This site on a bacterial DUF5655 domain-containing protein poses a mixed chemical problem. Its strands and loops expose aromatic and aliphatic side chains among lysines, arginines and small polar groups, so a binder has to cover the greasy patches while offering partners to their charged and hydrogen-bonding neighbours.

Target sequence: MTADELMFFSPMPDALPLYEILCDRLRAECPDTILKVQQSQITFKARYGFAFVSLRRMKGCPEVFMIVSFSLSHRLESPRIALAVEPYPGRWTHHMIISEMGQIDDELLDWLREAHDFALTK

The starting design is a helical minibinder of 92 residues: GEEERLRGISDDDLMFFAVNILDDLEDRAKDPRVKRAFDRLANRTEDRYFAKGDLRLTKEALIESMKQLIRMLDTPEEKKAEHIRGVERALS

Structure prediction before any mutation:
């Protein structure tokens, strides 16, 4: 955990355990992942950004949460997806609300691996 | 949500979409000076957003700045045009 990551969660420190689990699992699944910490988001990169964590409050967010976002070449139809947008043709960015450790599950990691692999095809 | 976005992009969406696009373009840039320019524009956009400035009042200037940096990419003109259309579509 870098100082920049710790500072990113300063507005919502109780979300840090969610991030730590996600980060640990994602690095195990995709060991080539590089992080970029900005004011508004933490970006996971493989050649290009494929997933993002932010603390943007969306409709339906409880007191403690993080938003996990990832890009695929197609739109997911899962009820877990709070918002999906297509800013470029063939790139769908999905946003999920994560508020409990159990939501960081095999399904989410499969989606993040798919996003990682999509980013590598560029 | 249904669909205040039809009346104009929110400050939240404008900031997040712009920063995401700028980060992607930074990764595509080969010249380190161009990479830094994309990064600086993203940082300025975030600074304005978190300082509670009305980001939408500066939307046209942000879009024009992004187009200017896209034109500095070492990439075919057709690809530059694609990126410019993407910016306009995402942020308008």
């Amino acid at each position: 955990m870098t100082a920049d990551e710790l500072m990113f969660f300063s507005p919502m420190p109780d979300a840090l355990p969610l991030y730590e689990i996600l980060c640990d699992r994602l690095r195990a699944e995709c060991p080539d992942t590089i992080l970029k910490v900005q004011q508004s988001q933490i970006t996971f990169k493989a050649r290009y950004g494929f997933a993002f964590v932010s603390l943007r409050r969306m409709k339906g967010c409880p007191e403690v949460f993080m938003i996990v976002s990832f890009s695929l070449s197609h739109r997911l139809e899962s009820p877990r997806i709070a918002l999906a947008v297509e800013p470029y043709p063939g790139r769908w960015t999905h946003h999920m609300i994560i508020s409990e450790m159990g939501q960081i599950d095999d399904e989410l990691l499969d989606w993040l691996r798919e996003a990682h692999d999509f980013a590598l095809t560029k | 949500g249904e669909e205040e976005r039809l009346r104009g992009i929110s400050d939240d969406d404008l900031m997040f979409f712009a920063v995401n696009i700028l980060d992607d373009l930074e990764d595509r840039a080969k010249d380190p000076r161009v990479k830094r320019a994309f990064d600086r524009l993203a940082n300025r956009t975030e600074d304005r957003y978190f300082a509670k400035g009305d980001l939408r009042l500066t939307k046209e200037a942000l879009i024009e700045s992004m187009k200017q940096l896209i034109r500095m990419l070492d990439t075919p003109e057709e690809k530059k045009a694609e990126h410019i259309r993407g910016v306009e579509r995402a942020l308008s």

All structures and binding outcomes here are computed predictions, not measurements. Each variant is made from the working design, the best one so far, and compared with it.

## Arg89→Asn

Arg89, in binder helix 5, rests against target Pro89. Predicted binding is essentially unchanged with asparagine, and the mutation is not kept. Asn89 only grazes target Pro87, which suggests that the original contact adds little.

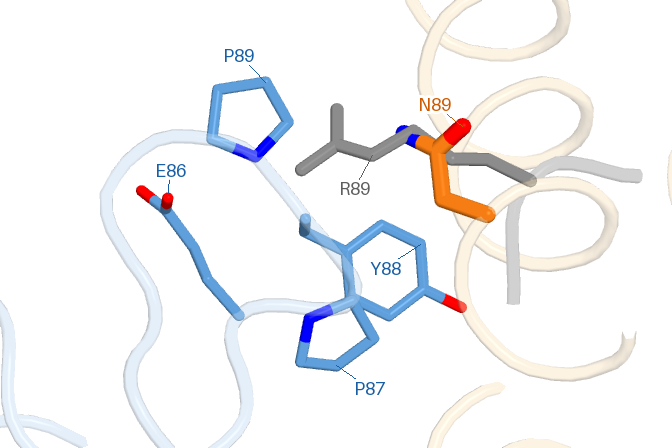
Arg89→Asn, with the old side chain gray, the new one orange, and target Glu86, Pro87, Tyr88 and Pro89 blue. Dashes in these pictures mark polar contacts in a single prediction; only those that persist from model to model count as bonds in the text.

## Asp13→Ala

Asp13, in binder helix 2, forms a salt bridge with target Arg56. The alanine variant is predicted to bind more weakly, so aspartate stays. Ala13 has no lasting target contact, and removing a polar partner from this basic region probably explains the cost.

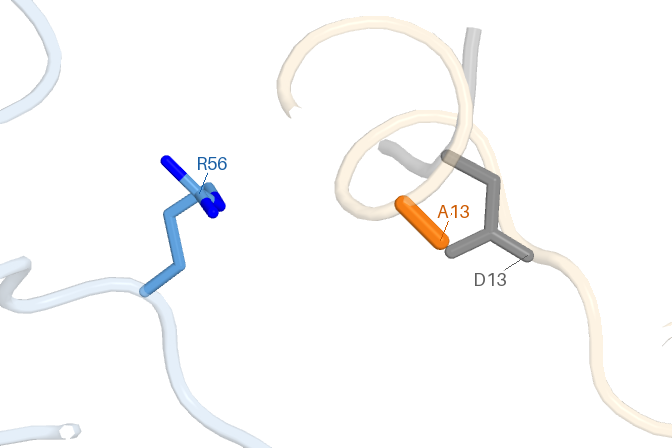
Asp13→Ala beside target Arg56.

## Asp12→Trp

The binder's neighbouring Asp12 only brushes target Arg56. Tryptophan makes no appreciable difference to the prediction and is not adopted. Its ring lies against target Ser54, Arg56 and His95, while binder Phe16 leaves Ser54 and Arg56 for other partners. The two aromatics may simply trade surface.

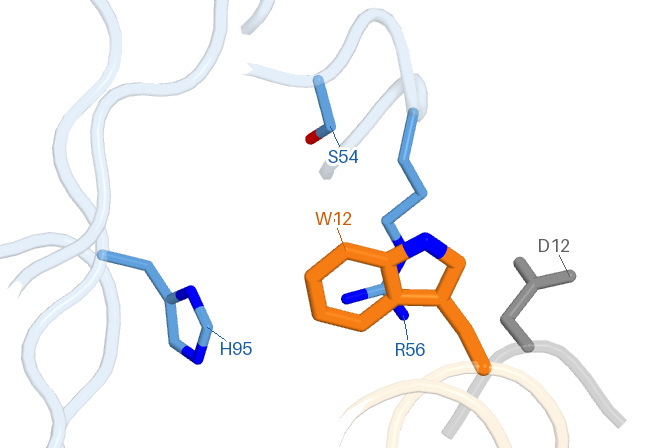
Asp12→Trp with target Ser54, Arg56 and His95.

## Asp23→Asn

Asp23, in binder helix 2, makes salt bridges with target Lys36 and Lys45. Predicted affinity increases with asparagine, which enters the working design. Asn23 hydrogen-bonds to target Lys36 and Gln38. Binder Glu26 and Asp27 already pair with the lysines, so an amide that both donates and accepts hydrogen bonds may suit this spot better than another charge.

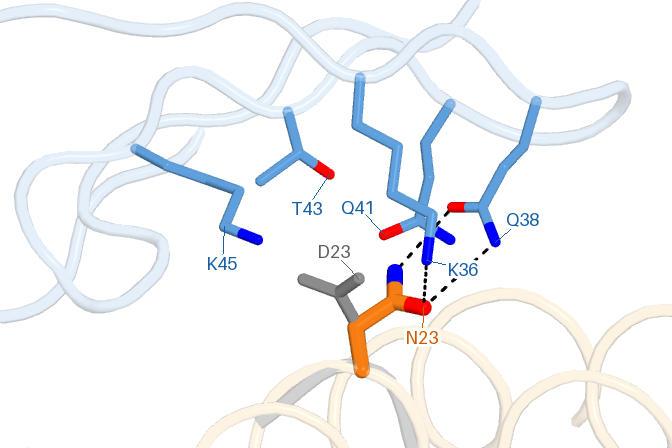
Asp23→Asn among target Lys36, Gln38, Gln41, Thr43 and Lys45.

## Asn23→Glu

Glutamate replaces the binder's new amide, which bonds to target Lys36 and Gln38. The calculation disfavors this variant, and Asn23 stays. Glu23 restores both lysine salt bridges and still bonds to Gln38. Since both acids fare worse than asparagine, the cost of desolvating or crowding negative charge here may outweigh the ion pairs.

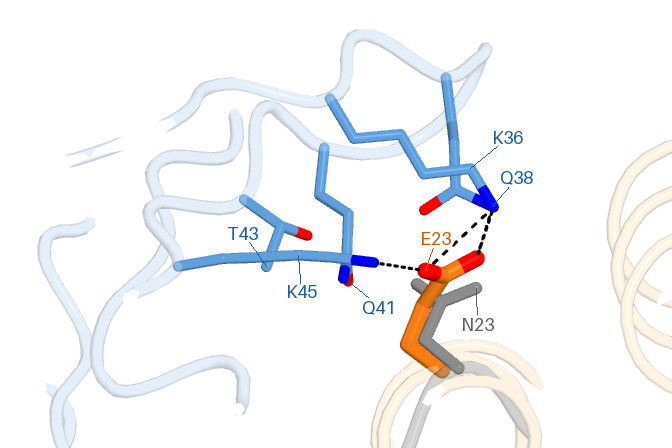
Asn23→Glu among target Lys36, Gln38, Gln41, Thr43 and Lys45.

## Asp24→Glu

Asp24, in binder helix 2, pairs with target Arg91. Lengthening it leaves predicted affinity about level, so aspartate remains. Glu24 makes the same salt bridge, the flexible arginine apparently accommodating either length.

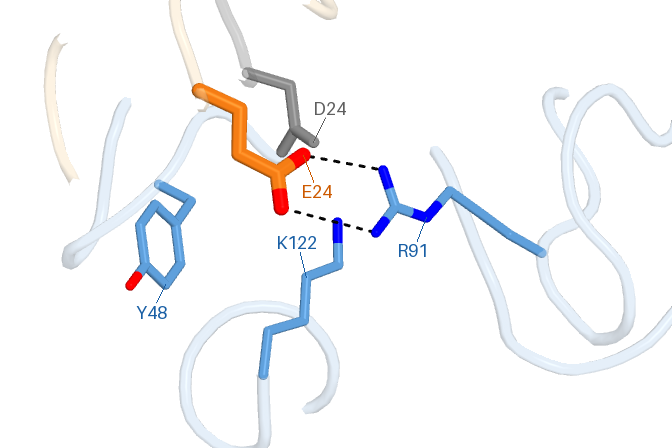
Asp24→Glu with target Tyr48, Arg91 and Lys122.

## Asp39→Lys

From binder helix 3, Asp39 forms a salt bridge with target Lys36. Reversing its charge has little computed effect and is not carried forward. Lys39 finds no stable partner, but the target lysine has others in binder Asn23 and Glu26, which may make this bridge dispensable.

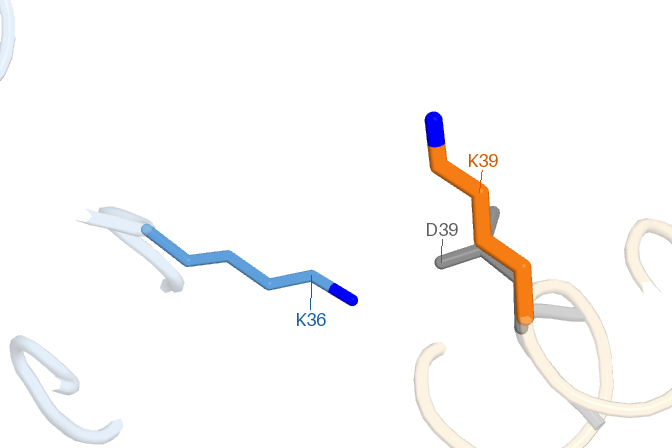
Asp39→Lys near target Lys36.

## Asp54→Pro

Asp54 sits in a binder loop with no persistent target contact. With proline there, the binder is predicted to bind more tightly, and the mutation is kept. Pro54 is also off the interface. Elsewhere, binder Phe16 and Phe17 gain contact with target Thr93, while binder Asp13 and Asp24 lose their salt bridges. Proline may stiffen the loop and adjust the helices, but the contacts give no clear explanation.

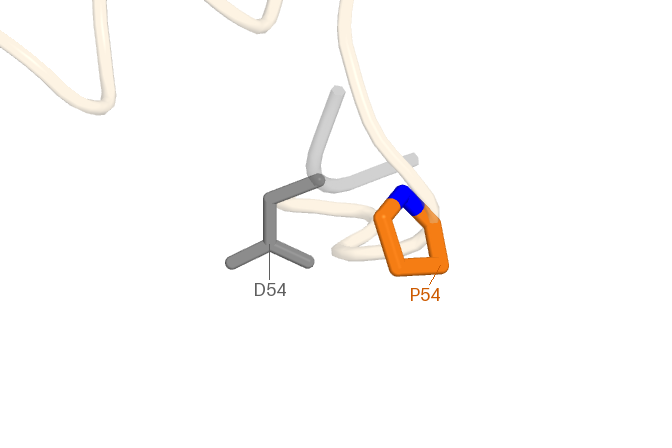
Asp54→Pro, with the old binder laid onto the new pose and no target residue close enough to draw.

## Arg28→Val

Arg28, in binder helix 2, lies against target Tyr48. Valine is expected to hurt binding and is set aside. Val28 still touches the tyrosine, so the contacts do not explain the loss, though its short side chain may cover the ring less well.

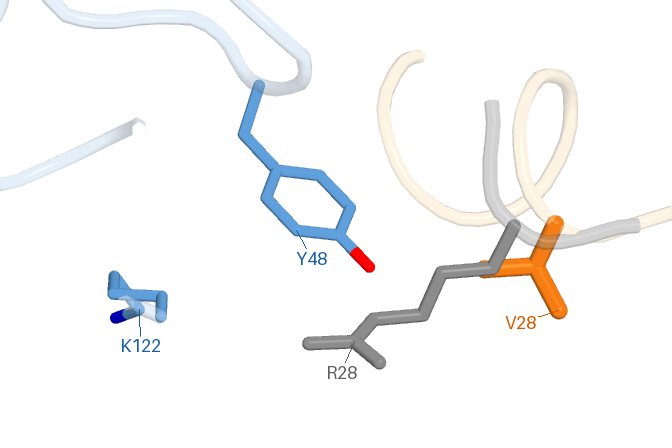
Arg28→Val with target Tyr48 and Lys122.

## Phe50→His

Phe50, in binder helix 3, covers target loop residues Gln39 and Ser40. Predicted binding is weaker with histidine, so phenylalanine stays. His50 reaches only Gln39, and binder Lys52 loses its hold on that residue. Position 50 probably suffers from giving up a contact without forming another.

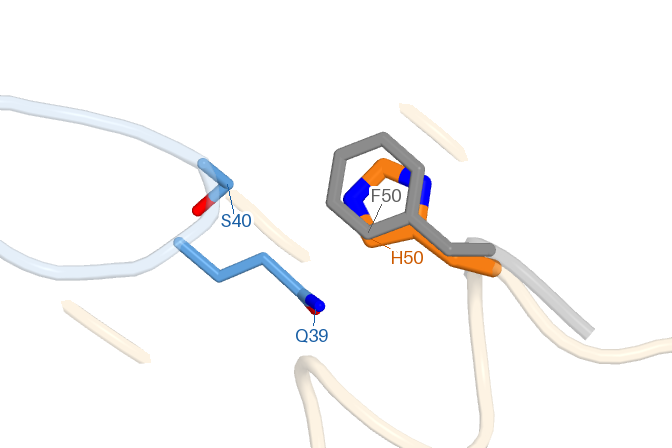
Phe50→His beside target Gln39 and Ser40.

## Glu46→Thr

Glu46, in binder helix 3, hydrogen-bonds to the backbone of target Gln39 and Ser40 and to the serine's side chain. Predicted affinity decreases sharply with threonine, and the variant is dropped. Thr46 touches Gln39 but makes none of these bonds. It likely lacks both the reach and the carboxylate needed to grip this loop.

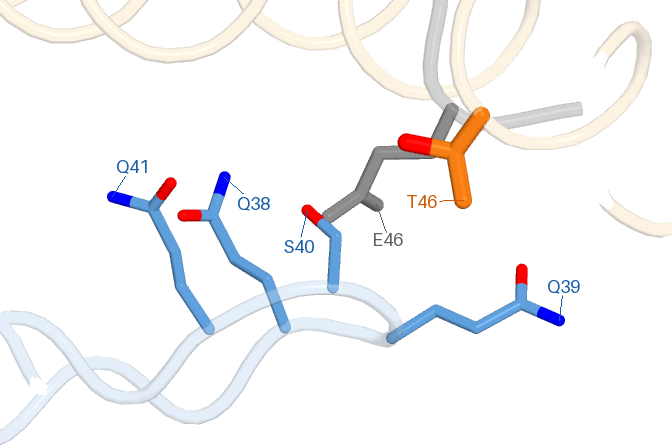
Glu46→Thr with target Gln38, Gln39, Ser40 and Gln41.

## Lys80→Tyr

Lys80, in binder helix 5, has no sustained contact with the target. Tyrosine is favored by the calculation and joins the working design. Tyr80 also stays clear of the target, but binder Arg5 now meets target Pro87 and holds target Glu86 by a salt bridge and a backbone hydrogen bond. The benefit may be indirect, through the placement of helix 1.

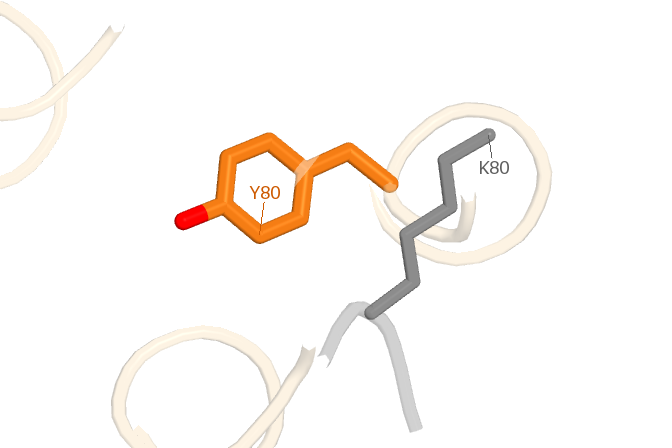
Lys80→Tyr, with the old binder overlaid on the new pose and no target residue near enough to show.

## Phe50→Glu

An acid now replaces binder Phe50, the ring over target Gln39 and Ser40. Predicted binding holds about steady, and the working design is unchanged. Glu50 leaves the loop for a salt bridge with target Arg56, while binder Asp47 hydrogen-bonds to Gln39. These gains plausibly supply the compensation that histidine lacks.

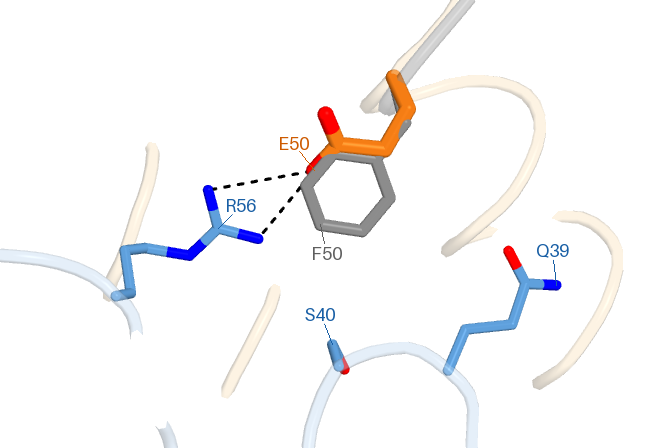
Phe50→Glu with target Gln39, Ser40 and Arg56.

## Arg28→Ile

Binder Arg28, still against target Tyr48, becomes isoleucine. The calculation hardly distinguishes the two, and arginine is retained. Ile28 keeps the tyrosine contact. Alongside valine, tried in an earlier working design, this suggests that side-chain size matters more here than charge.

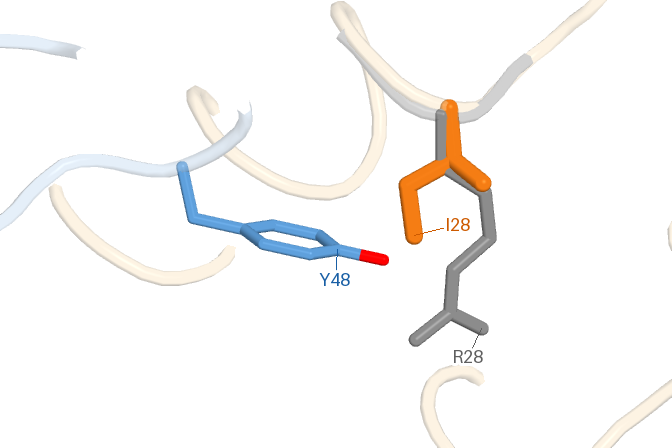
Arg28→Ile beside target Tyr48.

## Leu73→Ile

Leu73, in binder helix 4, touches target Tyr88. Its isomer is expected neither to help nor to hurt, and is not kept. Ile73 meets the same ring, so either hydrophobic shape seems adequate.

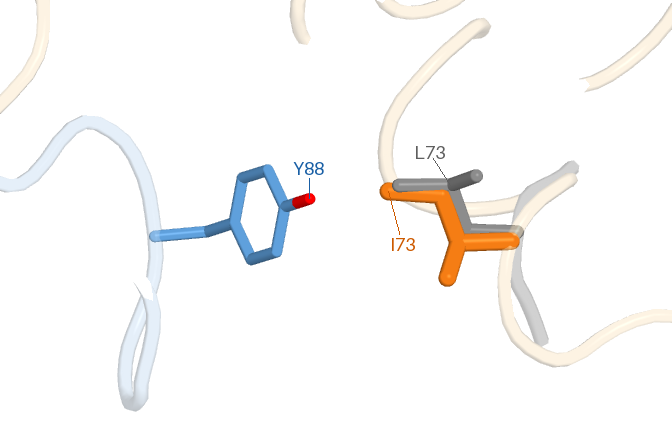
Leu73→Ile beside target Tyr88.

## Phe17→Glu

Phe17, in binder helix 2, nestles against target Val85, Pro87 and Thr93. Predicted affinity is much the same with glutamate, and phenylalanine stays. Glu17 keeps the Pro87 contact and hydrogen-bonds to Thr93, while binder Asp13 picks up Val85, which may offset the missing ring.

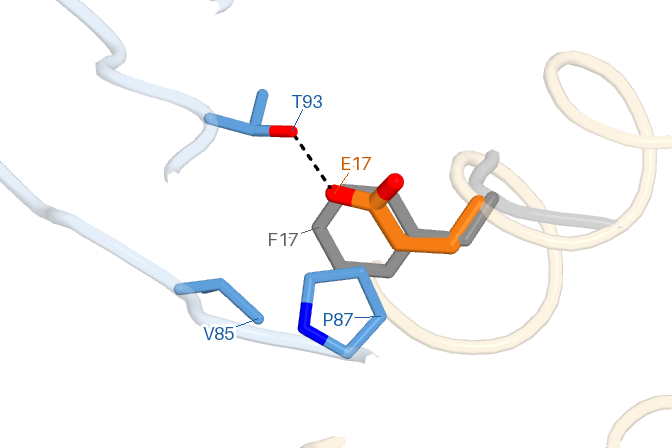
Phe17→Glu with target Val85, Pro87 and Thr93.

## The resulting design

The best design carries Asp23→Asn + Asp54→Pro + Lys80→Tyr and is predicted to bind far more tightly than the start, with a confidently modelled interface.

Final sequence: GEEERLRGISDDDLMFFAVNILNDLEDRAKDPRVKRAFDRLANRTEDRYFAKGPLRLTKEALIESMKQLIRMLDTPEEKYAEHIRGVERALS

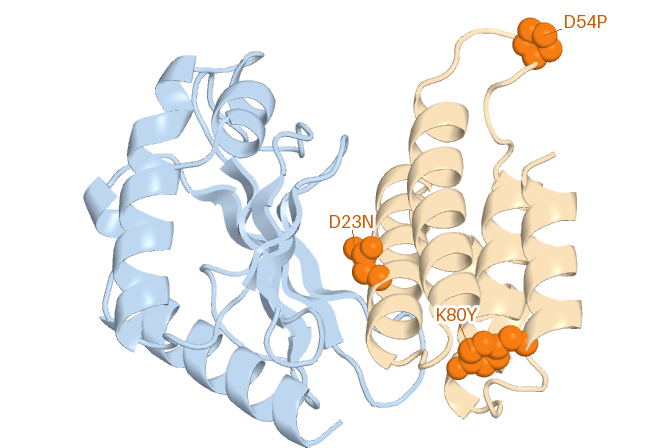
The final complex, with the target pale blue, the binder pale orange and the mutated side chains as orange spheres.

## What the target wants

The predictions favor well-placed hydrogen bonds around the target loop from Gln38 to Gln41. Binder Glu46 is the clearest anchor, reaching the loop backbone, and a neutral asparagine at binder position 23 is preferred to either acid. Binder acids at 13, 24, 26 and 27 meet target Arg56, Arg91, Lys36 and Lys45, respectively.

In the model, binder Phe16 covers target Phe52, Thr93 and His95, although no variant tests it. Target Tyr48 appears to prefer a sizeable side chain at binder position 28, and target Tyr88 accepts leucine or isoleucine at 73. Binder positions 17 and 50 tolerate either phenylalanine or a glutamate that finds a polar partner. Away from the interface, binder Pro54 and Tyr80 are favored for less certain reasons.

The calculations argue against alanine at binder position 13, an acid at 23, valine at 28, histidine at 50 and, above all, shortening Glu46 to threonine.